# Tuning a minibinder against a YlxR family protein

The target is a YlxR family protein from the Terrabacteria group: MTRKKHKPQRTCIVCRETQDKRALIRVVRTPEGRIIIDPTGKANGRGAYLCHQQSCWQKGLQKKLLANALKITPSAEDVVALQEYLDTKLAEV

The starting binder has 64 residues: PSKEEKFFRYLALVAREYLKTDDFDKAMNKVYDYYMKSGIPYSKYSSLELEKMFEERVDELANQ

Folding the sequences together gives this model.
Amino acid sequence: MTRKKHKPQRTCIVCRETQDKRALIRVVRTPEGRIIIDPTGKANGRGAYLCHQQSCWQKGLQKKLLANALKITPSAEDVVALQEYLDTKLAEV
Amino acid sequence: PSKEEKFFRYLALVAREYLKTDDFDKAMNKVYDYYMKSGIPYSKYSSLELEKMFEERVDELANQ
Repeated sequence: MTRKKHKPQRTCIVCRETQDKRALIRVVRTPEGRIIIDPTGKANGRGAYLCHQQSCWQKGLQKKLLANALKITPSAEDVVALQEYLDTKLAEV
Repeated sequence: PSKEEKFFRYLALVAREYLKTDDFDKAMNKVYDYYMKSGIPYSKYSSLELEKMFEERVDELANQ
């Protein structure tokens, strides 16, 4: 039996592991140039995927990995919001 | 051709490329980038809908 057709897999931009997209968190550059977290996939824009692990997020935010993936340098306000997500949602294990 | 016709043609082009490269993230980002500059209202298709449309096109081409 075929296990499945084209399962939607995505690759974390930091650790480069490929997983089901539901196991990763999407970060999107909106048409307005904002960078937001998009857990439902409804936000329009170029996307980058990150593991739920704090280490991947810390590296993505500290290095140019996220900026390169999204083709935009995050604003200071967007960096603060992404850091708050890391500190609150990913730290609450 | 309409903006939407041009977009659907580009979708097929990227889907054919994806079938050769197996790099979904690169392919999907090409789709997003084109859609954002296409002139199609951003409210018409969500990113989730765009991904489903792309995956459907890939399935169609893979079954030819």

The site is rich in basic side chains. It includes the target's N-terminal stretch through His6 and Arg10, its helical Lys21, and a loop running from Thr40 toward Arg46. The binder meets it with helices 2 and 3 and the loop between them.

All structures and effects on binding described here are computed, not measured. Each step is compared with the parent, the best design so far.

## 1. Phe24 to Glu

In binder helix 2, Phe24 rests against target Arg10. With Glu, computed binding goes up sharply, and the variant becomes the parent. Glu24 lies against target Pro8 and hydrogen-bonds to His6 and the Gln9 backbone. A carboxylate probably suits this polar, basic stretch better than an aromatic ring does.

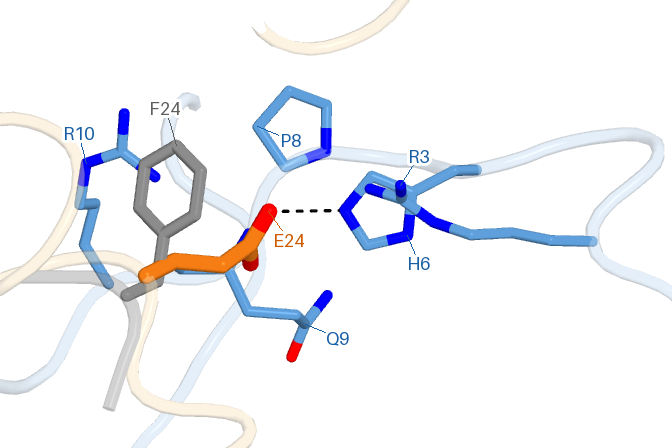
Phe24 (gray) to Glu (orange), with target His6, Pro8, Gln9 and Arg10 in blue. Here and below, any dashes link polar atoms that lie close in one sampled model; some don't hold up in repeat predictions, and the text doesn't count them.

## 2. Leu48 to Phe

Leu48, early in helix 3, contacts target Gly41 and Lys42. The mutant ranks worse, so Leu stays. The ring hardly meets either residue, suggesting a poor fit to the loop.

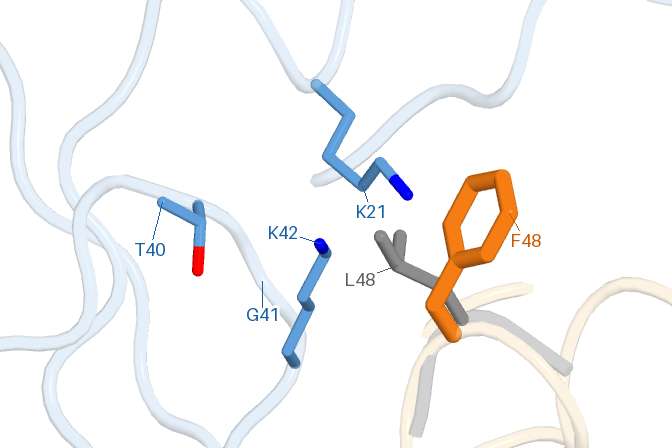
Leu48 to Phe beside target Gly41 and Lys42.

## 3. Asp59 to Glu

Farther along helix 3, Asp59 forms a salt bridge with target Arg3. Computed binding is essentially unchanged, and the parent stands. Glu only grazes Arg3, so that bridge may contribute little.

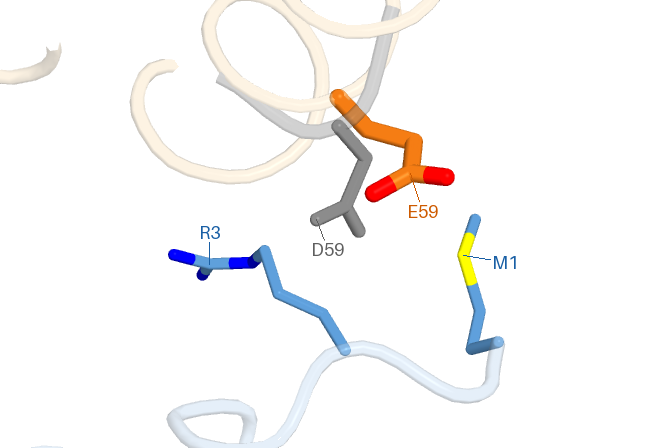
Asp59 to Glu with target Met1 and Arg3.

## 4. Glu55 to Ile

Glu55 in helix 3 makes glancing contact with target Arg3, His6 and Pro8. Ile ranks higher and is carried forward. It settles against target His6, probably offering the ring a firmer nonpolar surface than flexible Glu does.

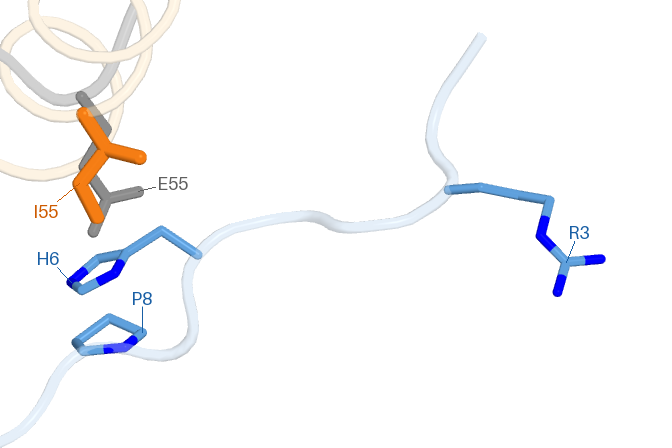
Glu55 to Ile near target Arg3, His6 and Pro8.

## 5. Glu51 to Asp

Glu51 in helix 3 touches target Pro8 and forms salt bridges with Arg10 and Lys21. The mutant ranks about level with the parent and is not kept. Asp loses Pro8 but preserves both bridges, suggesting that charge matters more here than length.

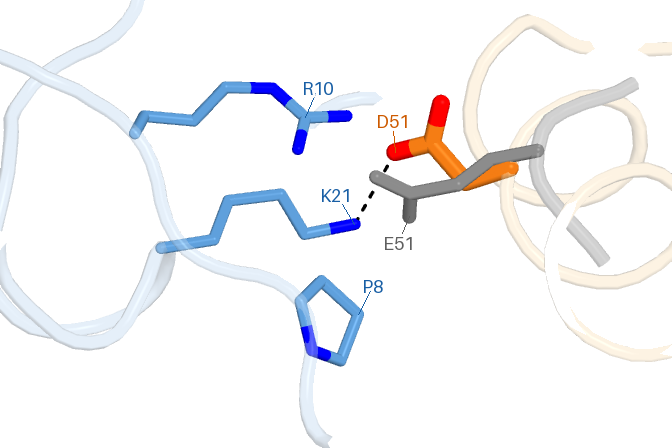
Glu51 to Asp with target Pro8, Arg10 and Lys21.

## 6. Glu24 to Asp

Glu24 now pairs with target Arg10 while hydrogen-bonding to His6 and the Gln9 backbone. Computed binding goes down with Asp, and Glu remains. Asp holds Arg10 and Gln9 but loses His6, apparently lacking the reach to serve them all.

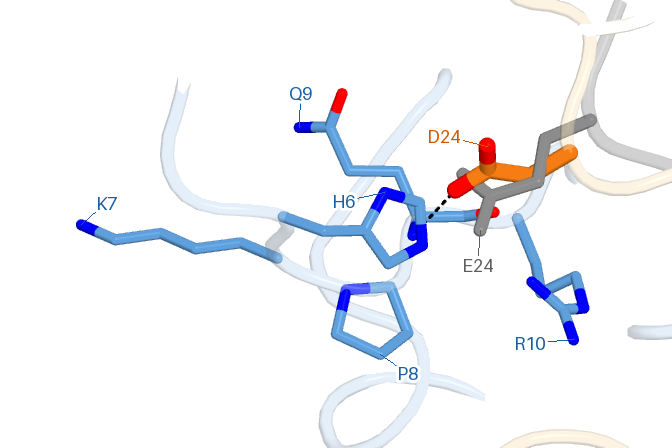
Glu24 to Asp along target His6 through Arg10.

## 7. Leu50 to Met and Asp59 to Glu

In helix 3, Leu50 brushes target Asn44, while Asp59 has no lasting contact in this parent. The double mutant is predicted to bind better, and both mutations are kept. Met50 still only brushes Asn44, whereas Glu59 lies against target His6 and hydrogen-bonds to its backbone. This may help, but the same mutation was neutral on an earlier parent, and this step cannot divide the credit.

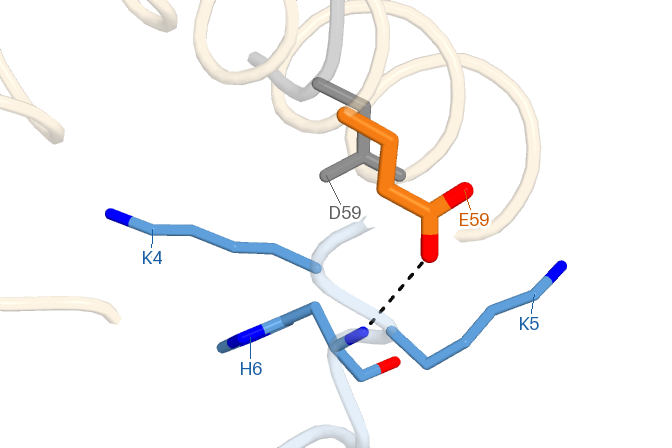
Asp59 to Glu beside target Lys4, Lys5 and His6.

## 8. Glu51 to Arg and Asn63 to Ile

Glu51 bridges target Arg10 and Lys21, and Asn63, at the end of helix 3, touches target Arg3. Computed binding falls steeply, and the pair is discarded. Arg51 loses both bridges and puts positive charge beside Arg10, while Ile63 finds no stable partner. Repulsion is a likely cause, though neither mutation is tested alone.

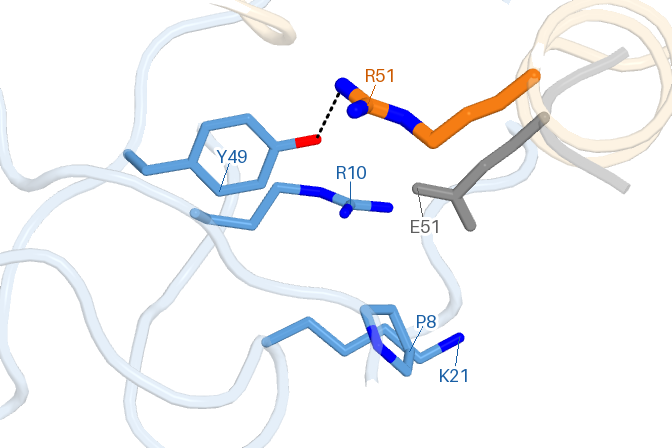
Glu51 to Arg among target Pro8, Arg10, Lys21 and Tyr49.

## 9. Tyr42 to Ala

Tyr42, in the binder's connecting loop, leans on target Pro31. Ala ranks lower, so Tyr is retained. Backbone hydrogen bonds to target Asn44 appear, but they seem not to make up for the lost packing of ring against proline.

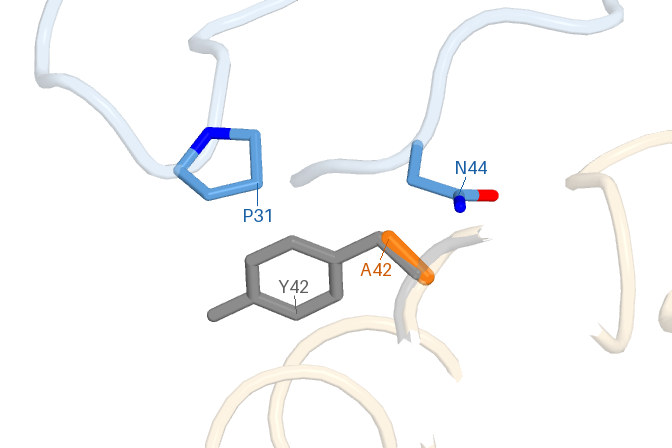
Tyr42 to Ala with target Pro31 and Asn44.

## 10. Ala62 to Leu

Ala62, late in helix 3, makes no consistent contact with the target. Computed binding goes up with Leu, which joins the parent. Leu62 and Asn63 now meet target Lys4, Val58 meets target His6, and Glu59 meets target Lys5. The larger side chain may help seat the target's N-terminal stretch along the helix.

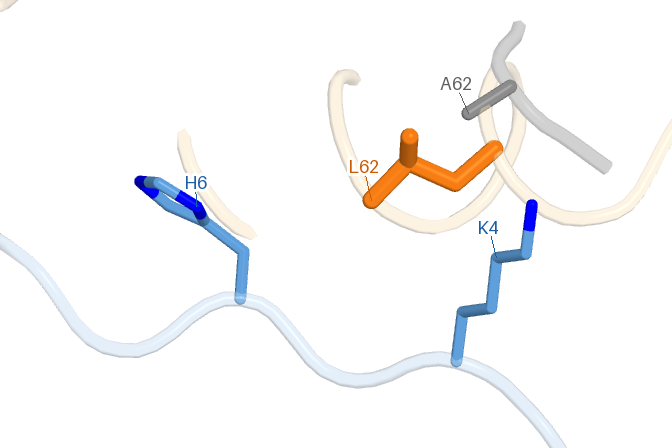
Ala62 to Leu near target Lys4 and His6.

## 11. Glu24 to Gln

Glu24 contacts target His6, Pro8 and Gln9 and forms a salt bridge with Arg10. The Gln variant is predicted to bind worse and is set aside. The amide hydrogen-bonds to target His6, Arg10 and the Lys7 and Gln9 backbones, but cannot form a salt bridge. Since the two side chains are similar in size, the missing charge is the likely cause.

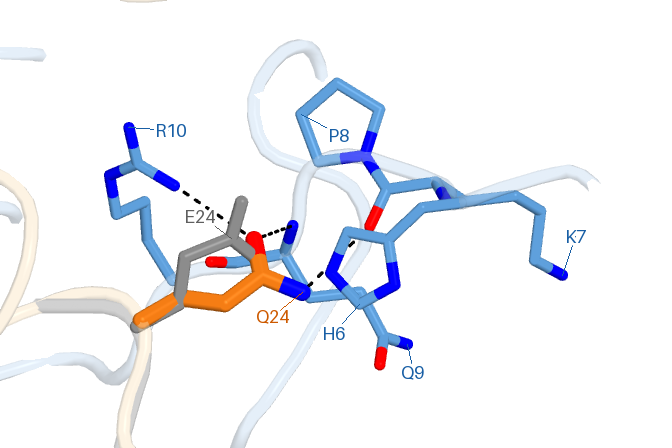
Glu24 to Gln along target His6 through Arg10.

## 12. Asp33 to Tyr and Val58 to Lys

Asp33 in helix 2 forms a salt bridge with target Arg46, and Val58 in helix 3 rests on target His6. Together the mutations rank far worse, and neither is kept. The variant cannot be placed reliably on the target, so its contacts are unknown. Removing an acid and adding a base could each be costly at so positive a site.

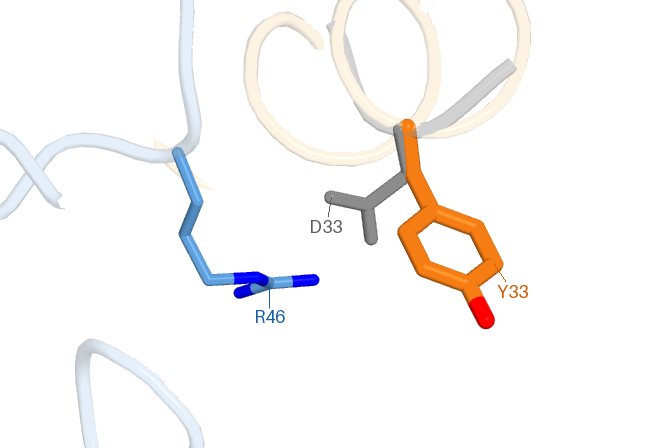
Asp33 to Tyr near target Arg46, with the variant overlaid on the parent's pose.

## 13. Ile55 to His

Ile55 sits against target His6 and Pro8. His ranks much lower, leaving the parent unchanged. It scarcely reaches His6, and binder Tyr18 and Val58 also lose touch with that residue. Ile probably supports a packing cluster that the more polar ring cannot.

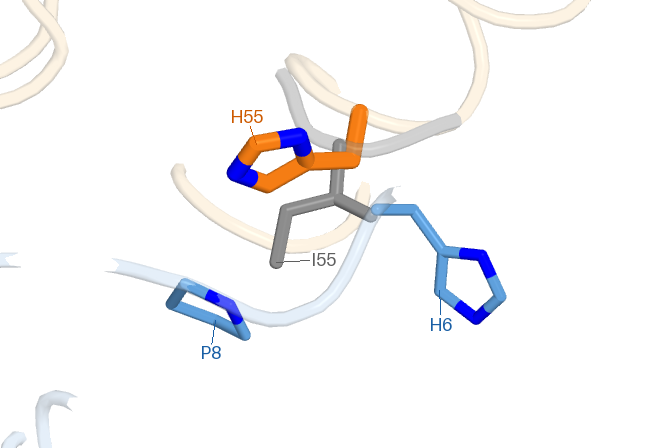
Ile55 to His beside target His6 and Pro8.

## 14. Glu59 to Asp

Glu59 lies along target Lys5 and His6 and hydrogen-bonds to the His6 backbone. The reversion lowers computed binding, so Glu stays. Asp keeps the hydrogen bond but loses the packing, and binder Asn63 lets go of target Lys4. Length made little difference in step 3, so its value seems to depend on the surrounding residues.

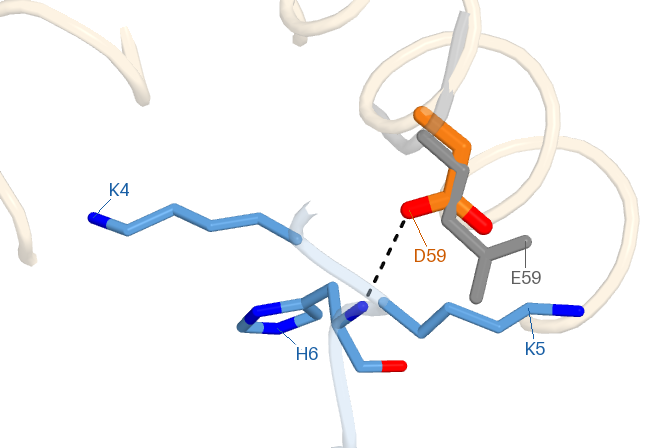
Glu59 to Asp with target Lys4, Lys5 and His6.

## 15. Tyr35 to Glu

Tyr35 in helix 2 only skims target Asn44. The mutant is predicted to bind far worse and is dropped. Glu skims Asn44 too, so the contacts do not explain the result. Tyr may instead support the binder's own fold.

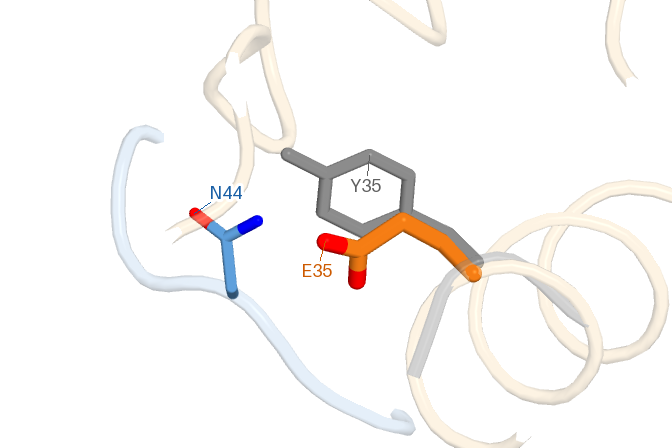
Tyr35 to Glu near target Asn44.

## 16. Leu48 to Asn

Leu48 rests on target Lys42 and shares a backbone hydrogen bond with Gly41. Asn ranks lower and is not adopted. It keeps that bond but shifts its packing from Lys42 to Gly41. Taken with step 2, this suggests that the loop prefers a medium-sized aliphatic side chain.

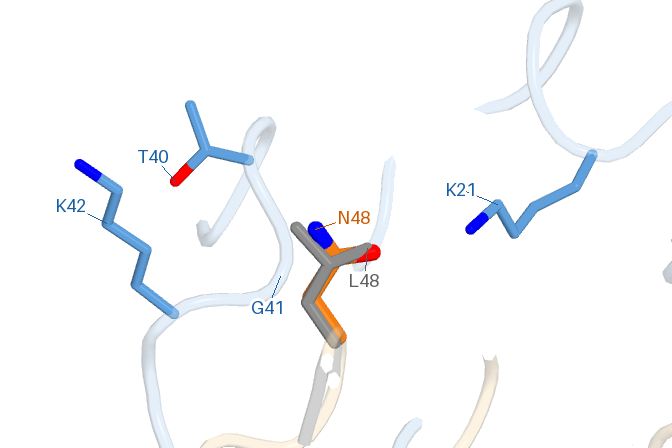
Leu48 to Asn beside target Gly41 and Lys42.

## What the target wants from a binder

The best design emerges from step 10 and ranks far above the start: PSKEEKFFRYLALVAREYLKTDDEDKAMNKVYDYYMKSGIPYSKYSSLEMEKMFIERVEELLNQ

It carries Phe24 to Glu, Leu50 to Met, Glu55 to Ile, Asp59 to Glu and Ala62 to Leu.

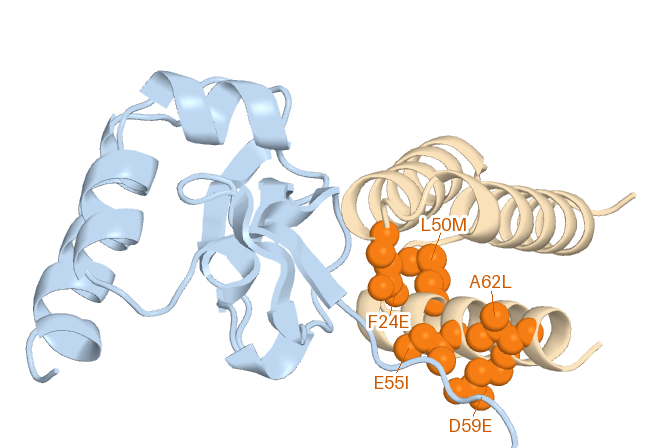
The final complex, with the target pale blue, the binder pale orange and the mutated side chains as orange spheres.

The predictions favor acids around target Arg10. Binder position 24 does best with both the charge and the reach of Glu, while position 51 accepts Glu or Asp. Binder Asp33 pairs with target Arg46, although its contribution is not isolated.

Along target Lys4 through Pro8, the predictions favor aliphatic packing from binder Ile55 and Leu62, with Glu at position 59 once those are present. Elsewhere they favor keeping binder Tyr42 against target Pro31, binder Leu48 against target Lys42, and binder Tyr35 despite its slight contact. The separate value of binder Met50 is unknown.

On this computed evidence, a binder should avoid Phe, Asp or Gln at 24, Glu at 35, Ala at 42, Phe or Asn at 48, and polar residues at 55. New positive charge facing the site also looks unfavorable, though that inference rests on double mutants.